# Editing a minibinder against a GLPGLI family protein

The target is a GLPGLI family protein from *Pseudobacter ginsenosidimutans*, possibly just one domain of it.

Target sequence: MEQVKKTLLPLVFTLMVLPLLAQEPKDYHPDLTQMMKEIRTKQINHTLMNGHSVILSPMMNRKVTLTVFMKDSTKLELPYTTFRLDTALKKFCLIHTDKDKRRSDSSRSTRIYPDETVKVTRLIGGTKLITGYPVDDCWLFPEIKGKITLYTMFTDIPNDKMEVQYVRGYSFDNGPVLPWNSNEMRKIIAADRDAAALYASGEYLRAVKLFNRNARKTEGKKEE

Starting binder: MSLKEIIEEMKMYLYQLAEQLNEIYDKAEDDPDNKEYKKEYERIMKQIDQAIVVLFRLMEALQ

Predicted starting complex, target first:
């Protein structure tokens, strides 16, 4: 009854804000309608549900050990640590749990924010070191490395589970880390005809990988 | 409502879901044998992942 009395708020807003309760938006591009259907019917998050290294699975008690390099030069080895989005500060943070303390102890949990750190690292399998650097409100981890490097907020995403919507930023050559932008990436990739064709077809990650592979071949020949 | 305003509303929805996720995670930490908290966490995680896909496509449509 009260919702009926509000000024005629756009029906589109209601459908977009509550997609699981919403009816399909009628004012939108047909691609938007297809995307809403995909949300309701597809289980896109299999990687998040099955991955031990994915920070979005902490309810399964799948916490990780991180080495945190603080700006005050302190080096912390933190087991039982996960990433959390602090919704009040709109920043990601680390939540470290001291399993030696009682659940009622207020010092049992510790939060660390990106701007308090120089970097964080995780050692996988005893040999692979993954390094994340603080950028604004999160840590960014290089997931695809090359002349184009793609960054995510997650450590160790399996290659067959990496999807473009997880990309938070990119860098080109030795340039700065920039927010993901598909139009700027298209301009960079245009230098490689085959990679550009993949990119135009929507195969963004394959295009970047091909671009990087071809760049390595060119640099190898030049060095000889 | 413009596409940009719809995108901002979707971001607000994502923050609401993240807050719900944090709450259920804290409950699950306090009661780790409760299978219902795990189910609710997984349900909210699916909603977040779906919303991220939609948000990604909306932002591409602006470009």
């Amino acid at each position: 009854m009260e919702q009926v009395k509000k000024t005629l708020l756009p029906l589109v807003f209601t459908l977009m804000v509550l997609p699981l309760l919403a009816q399909e938006p009628k004012d939108y591009h047909p691609d938007l309608t297809q995307m809403m259907k995909e949300i309701r019917t597809k289980q896109i998050n299999h990687t998040l549900m099955n991955g031990h290294s994915v920070i979005l699975s902490p309810m399964m008690n799948r916490k990780v050990t991180l080495t945190v390099f603080m700006k005050d030069s302190t080096k912390l080895e933190l087991p039982y640590t996960t990433f959390r989005l602090d919704t009040a500060l709109k920043k990601f943070c680390l939540i470290h749990t001291d399993k030696d303390k009682r659940r009622s102890d207020s010092s049992r949990s510790t939060r660390i924010y990106p701007d308090e750190t120089v970097k964080v690292t995780r050692l996988i399998g005893g040999t692979k070191l993954i390094t994340g650097y603080p950028v604004d409100d999160c840590w960014l981890f290089p997931e695809i490395k090359g002349k184009i490097t793609l960054y995510t907020m997650f450590t160790d995403i399996p290659n067959d589970k990496m999807e473009v919507q997880y990309v938070r930023g990119y860098s080109f050559d030795n340039g700065p880390v920039l927010p993901w932008n598909s139009n700027e990436m298209r301009k960079i990739i245009a230098a490689d005809r085959d990679a550009a064709a993949l990119y135009a077809s929507g195969e963004y990650l394959r295009a970047v990988k091909l671009f990087n592979r071809n760049a390595r071949k060119t640099e190898g020949k030049k060095e000889e | 409502m413009s596409l940009k305003e719809i995108i901002e509303e979707m971001k607000m929805y994502l923050y609401q879901l993240a807050e719900q996720l944090n709450e259920i995670y804290d409950k699950a930490e306090d009661d780790p044998d409760n299978k219902e908290y795990k189910k609710e966490y997984e349900r909210i995680m699916k909603q977040i992942d779906q919303a991220i896909v939609v948000l990604f496509r909306l932002m591409e449509a602006l470009q």

Every structure and binding effect here is predicted by computation, with no experimental measurement behind it.

## Outer positions on the two helices

The first mutant combines I to L at position 6, D to Q at 26, Y to I at 41 and Q to R at 50, and it is predicted to bind far more weakly than the starting design. It has no reliable pose. In the starting binder, I6 grazes the target's M16, Y41 and Q50 have no lasting partner, and D26 forms a salt bridge with the target's R84. Neutralizing D26 is a plausible cause, though the four edits cannot be separated. The starting design remains the template, the best so far, on which each mutant is built.

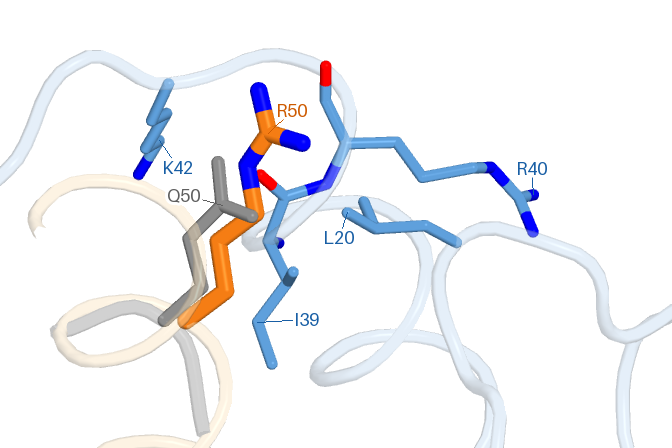
Q to R at position 50, with the mutant overlaid on the template's pose near target L20, I39, R40 and K42; the old side chain is gray, the new one orange and the target's residues blue. Each close-up shows one of several predicted models, with close polar atoms joined by dashes; the text follows the consensus of the predictions, so the two can differ.

With Y to F at position 41 and M to R at 59, both on helix 2, the binder comes out behind in the prediction. The pose shifts, but neither position holds a steady contact before or after, so the contacts offer no explanation.

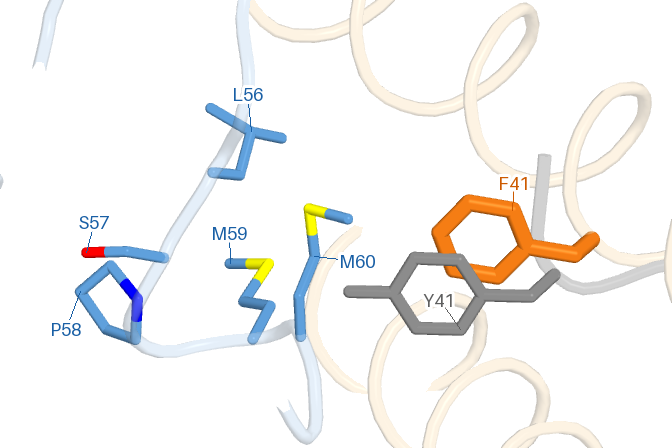
Y to F at position 41, beside target residues L56 through M60.

The next mutant carries E to Q at position 9, K to Q at 38, Y to F at 41 and K to R at 46. Predicted binding is weaker, and the placement is uncertain. Of the original residues only E9 reaches the target, brushing its F13, so there is no obvious lost interaction to blame. The template stays.

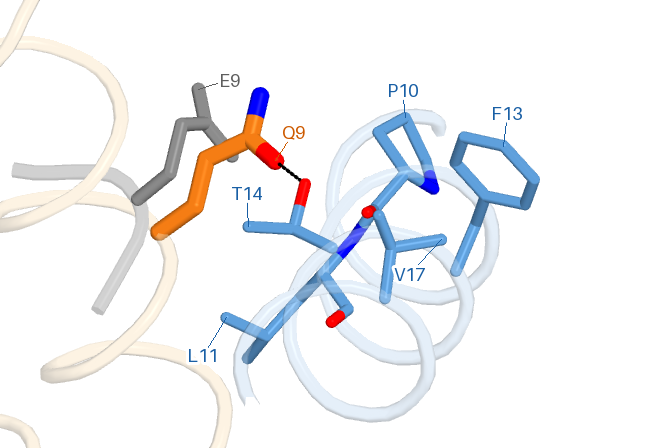
E to Q at position 9, with target P10, L11, F13, T14 and V17.

## Helix 2 and the loop around target L56

Changing M to H at position 45 and I to Q at 52 puts the binder far ahead in the prediction, in a different pose. Before, M45 lies against the target's L56 and I52 against its Q165. Now H45 rests on the target's P58, while Q52 packs against its L56 and hydrogen-bonds to the backbone of its I55 and L56.

A loop often leaves backbone groups unpaired, and a glutamine amide can satisfy them where isoleucine cannot. That probably helps, though the credit belongs to the pair. Both edits enter the template.

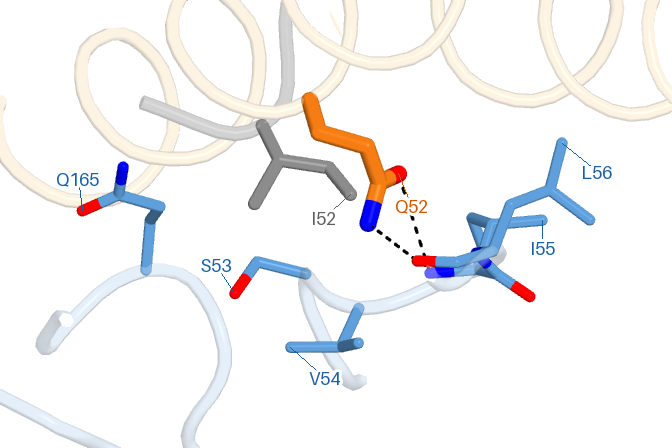
I to Q at position 52, with target S53, V54, I55, L56 and Q165.

## Helix 1 and the strand at target R84 and L85

E to D at position 8 with N to V at 22 gives much weaker predicted binding and no dependable pose. The binder's E8 has no regular partner, but N22 lies against the target's R84 and hydrogen-bonds to the backbone of its L85. Valine's side chain cannot make that bond, which makes it the likelier culprit.

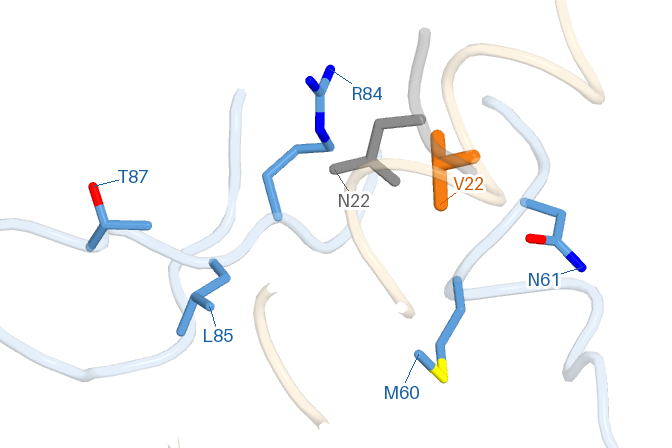
N to V at position 22, with target M60, N61, R84, L85 and T87.

A mutant with Y to F at position 15 and A to F at 18 falls far behind in the prediction. The binder's Y15 covers the target's L85 and K90, whereas F15 keeps only K90. The small A18 just skims the target's L56, L85 and T87; F18 presses on its M60 and L85. The pose shifts, and H45 leaves the target's P58. A ring at 18 may be too bulky, wedging the binder away from the loop.

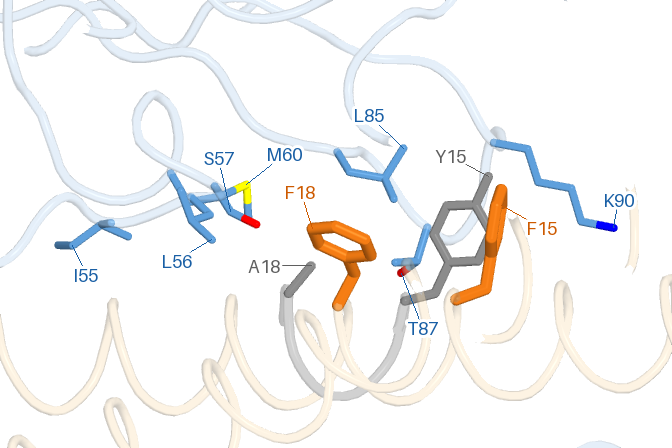
Y to F at position 15 and A to F at 18, among target I55, L56, S57, M60, L85, T87 and K90.

Next come E to N at position 8, L to V at 14, D to Q at 26 and V to N at 53, which together are predicted to bind far more weakly. The shifted pose does offer new contacts. N8 meets the target's H46, and N53 hydrogen-bonds to the Q165 that V53 only leaned on. The binder's Y15 and Q63 gain hydrogen bonds to the target's T87 backbone and S182, respectively, while position 14 has no steady partner either way.

But Q26 loses the salt bridge to the target's R84. Both mutants with this edit fare badly, suggesting that the charge matters more than these additions. None of the edits is kept.

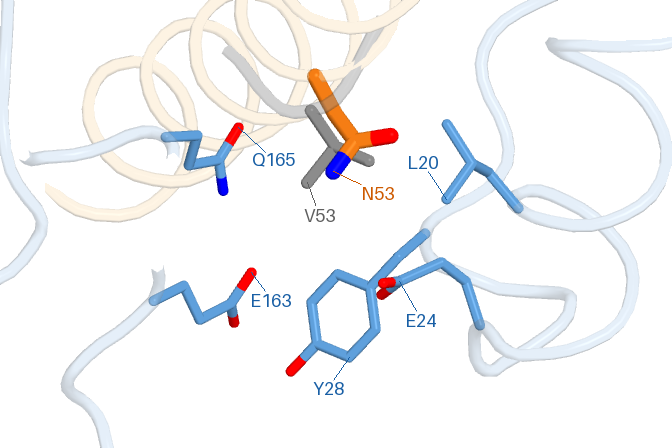
V to N at position 53, with target L20, E24, Y28, E163 and Q165.

## Position 41 and the loop at target M60 to R62

Pairing Y to F at position 41 with R to K at 57 yields a binder predicted to bind more tightly. In the current template, Y41 touches the target's N61 and hydrogen-bonds to its M60 backbone. F41 gives up that bond and lies against the target's N61 and R62. Position 57 moves from the target's L20 to its L18 and L21.

Helix 1 also gains as the pose shifts: the binder's A18 settles on the target's L85, its L21 on target M60, and its E19 hydrogen-bonds to target T87. The benefit may lie in this reseating. F41 appeared in two unsuccessful mutants of the starting design, so any advantage it has seems to depend on context. Both edits are carried forward.

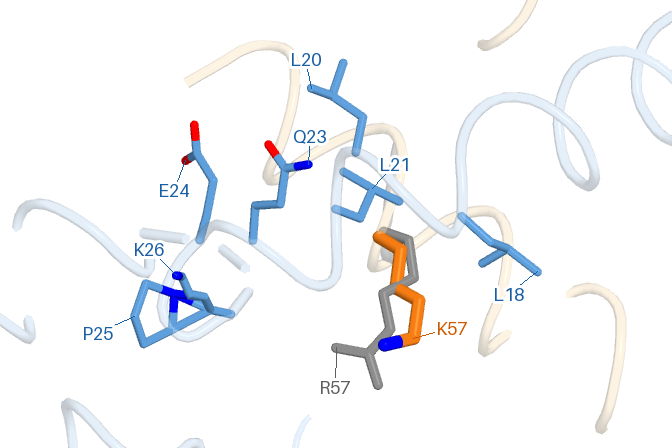
R to K at position 57, near target L18, L20, L21 and Q23 through K26.

The ninth mutant has L to F at position 14, F to Y at 41, E to D at 42 and E to Y at 60. It comes out behind in the prediction and adopts a different pose. Position 14 trades the target's V54 and L56 for its L85, and Y41 regains the bond to the target's M60 backbone in place of packing on N61 and R62. D42 loses the salt bridge that E42 makes with the target's R62, perhaps because aspartate is too short. E60 hydrogen-bonds to the target's S182 and Y204, but Y60 retains only Y204. Any of these changes could contribute.

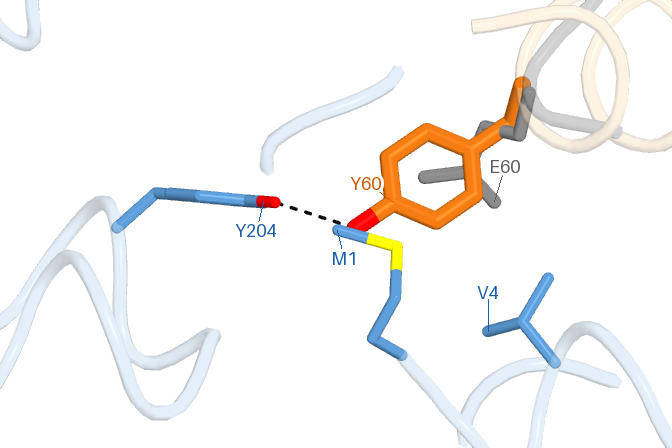
E to Y at position 60, with the old binder overlaid on the new pose near target M1, V4 and Y204.

## The contact face of helix 1

Predicted binding drops sharply with Y to F at position 15 and L to Y at 21. F15 keeps the target's L85 and K90 but exchanges its V54 for T87. Where L21 packs against the target's M60 and N61, Y21 stays on M60 and hydrogen-bonds to the N61 backbone.

The pose shifts, and the binder's K11, L14 and A18 lose their hold on the target's V54, L56 and L85, respectively. The larger ring at 21 may lift the helix, though the missing hydroxyl at 15 is also suspect, since both F15 mutants do poorly.

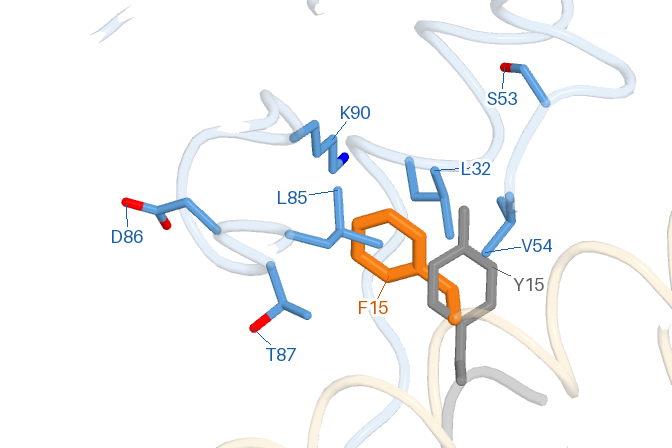
Y to F at position 15, with target L32, S53, V54, L85, D86, T87 and K90.

E to Q at position 9 together with N to D at 22 leaves the binder far behind in the prediction. Q9 loses the contact E9 has with the target's P10. In a shifted pose, D22 gains a salt bridge with the target's R84 but loses N22's hydrogen bonds to target N61 and the L85 backbone. Asparagine can both donate and accept hydrogen bonds, while charged aspartate only accepts, so the added charge may be a poor trade.

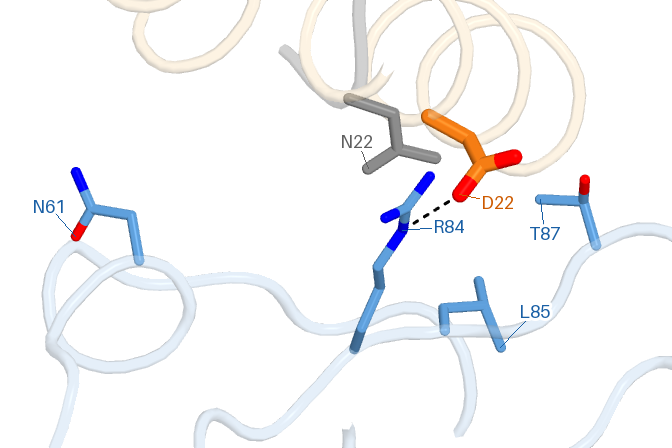
N to D at position 22, with target N61, R84, L85 and T87.

The twelfth mutant takes E to Q at position 9, M to A at 12, Y to A at 25 and D to H at 49, and it is predicted to bind more tightly. The pose shifts. Q9 again lets go of the target's P10, and position 12 has no steady contact in either form. Y25 spreads over the target's N61, K63 and T82, whereas A25 touches only N61. D49 merely brushes the target's S57, P58 and Y166, but H49 hydrogen-bonds to its E163.

Replacing an acid with a potential hydrogen-bond donor near a glutamate makes chemical sense, although no mutant isolates it. All four edits join the template. Since Q9 is tolerated here, D22 looks the more likely cause of the previous loss.

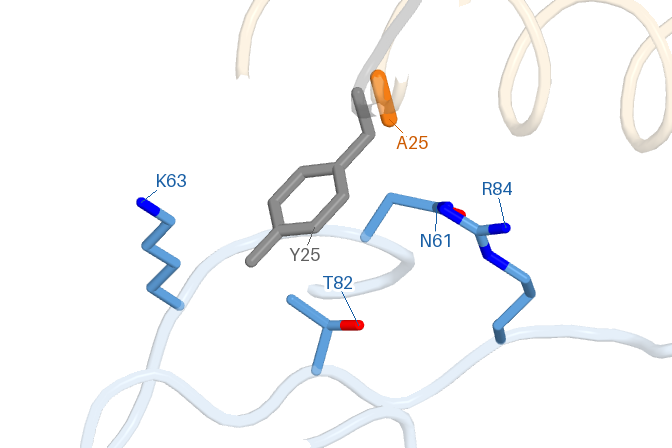
Y to A at position 25, with target N61, K63, T82 and R84.

## Polar contacts along the central loop

When H to F at position 45 is combined with H to I at 49, predicted binding is much weaker. The template's H45 packs against the target's P58 and M60 and hydrogen-bonds to the M60 backbone; F45 only grazes the target's S57 and M60. I49 loses the bond to the target's E163. Neither replacement has a polar side chain, which probably explains much of the loss.

Helix 1 moves too. Q9 finds the target's Y28 and N22 bonds to its R84, but A18 leaves target L85, and L21 and N22 lose their contacts with target N61.

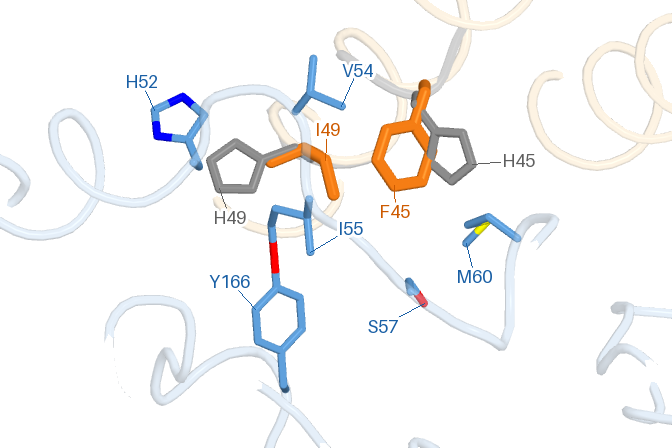
H to F at position 45 and H to I at 49, with the old binder overlaid on the new pose near target H52, V54, I55, S57, M60 and Y166.

N to T at position 22 plus E to K at 42 also comes out behind in the prediction. T22 still touches the target's R84 but lacks asparagine's hydrogen bonds. K42 puts a positive charge where E42 paired with the target's R62, and that salt bridge disappears. As the pose shifts, F41 loses the target's R62 and H45 its M60. New packing of H49 on the target's E163 and Q52 on its L56 apparently does not compensate.

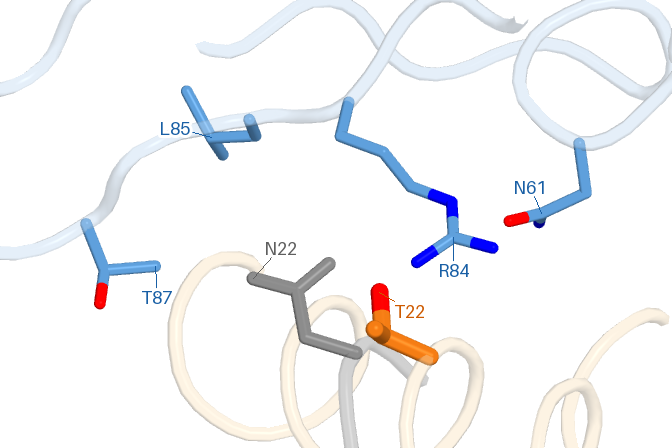
N to T at position 22, with target N61, R84, L85 and T87.

With Q to M at position 50 and Q to L at 52, the binder is predicted to bind far more weakly, in a different pose. Position 50 stays marginal, brushing the target's M36 instead of its F13. The template's Q52 hydrogen-bonds to the backbone of the target's V54 and L56 and packs against its I55, while L52 only skims the target's Q165 and Y166. This recalls the original isoleucine, and suggests that the amide helps fix the binder on the loop.

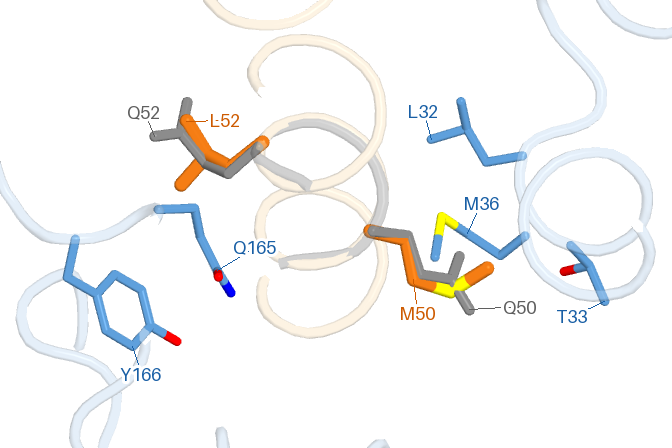
Q to L at position 52 and Q to M at 50, with the old binder overlaid on the new pose near target L32, T33, M36, Q165 and Y166.

Another mutant combines Y to Q at position 15, A to Q at 18, Q to Y at 52 and Q to L at 63. It lands far behind in the prediction, without a trustworthy pose. Each edit disturbs a contact: Y15 covers the target's V54, L85, T87 and K90, A18 fits against its L85, and Q52 holds its loop backbone. The terminal Q63 rests on the target's N181 and hydrogen-bonds to its S182 and N183. The damage cannot be assigned to any one edit.

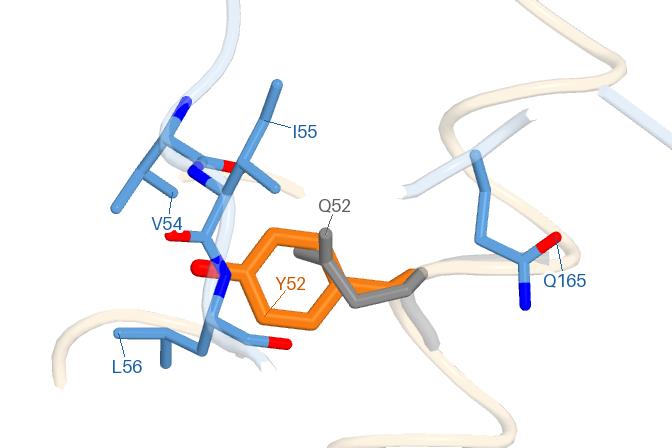
Q to Y at position 52, with the mutant overlaid on the template's pose near target V54, I55, L56 and Q165.

## The assembled interface

The best design is the twelfth mutant, which has a confidently modelled interface and is predicted to bind far more tightly than the start. Its accumulated edits give it Q9, A12, A25, F41, H45, H49, Q52 and K57.

Final binder: MSLKEIIEQMKAYLYQLAEQLNEIADKAEDDPDNKEYKKEFERIHKQIHQAQVVLFKLMEALQ

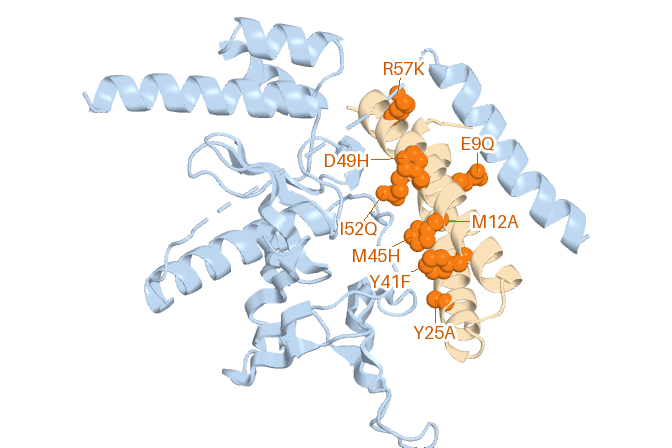
The whole final complex, with the target pale blue, the binder pale orange and the side chains that differ from the start as orange spheres.

The predictions favor a binder that meets the target's V54 to R62 loop and neighboring strand with well-placed hydrogen bonds. That means glutamine at binder position 52 and histidine at 45 for the loop backbone, asparagine at 22 for target N61 and the L85 backbone, and histidine at 49 for target E163. They also favor acids facing the target's basic residues: D26 for R84 and E42 for R62, with the unedited E29 pairing with K63.

For packing, the preferred set is tyrosine at 15, a small residue at 18, leucine at 21 and, in this pose, phenylalanine at 41. At the binder's far end, F56 sits among the target's V164, Q165, W180 and Y204, while E60 and Q63 hydrogen-bond around target S182.

These preferences are inferred from edits made in groups. On that evidence, the predictions argue against hydrophobic replacements at 22, 45, 49 and 52, large rings at 18 and 21, and neutralizing, shortening or reversing the acids that face the target's arginines.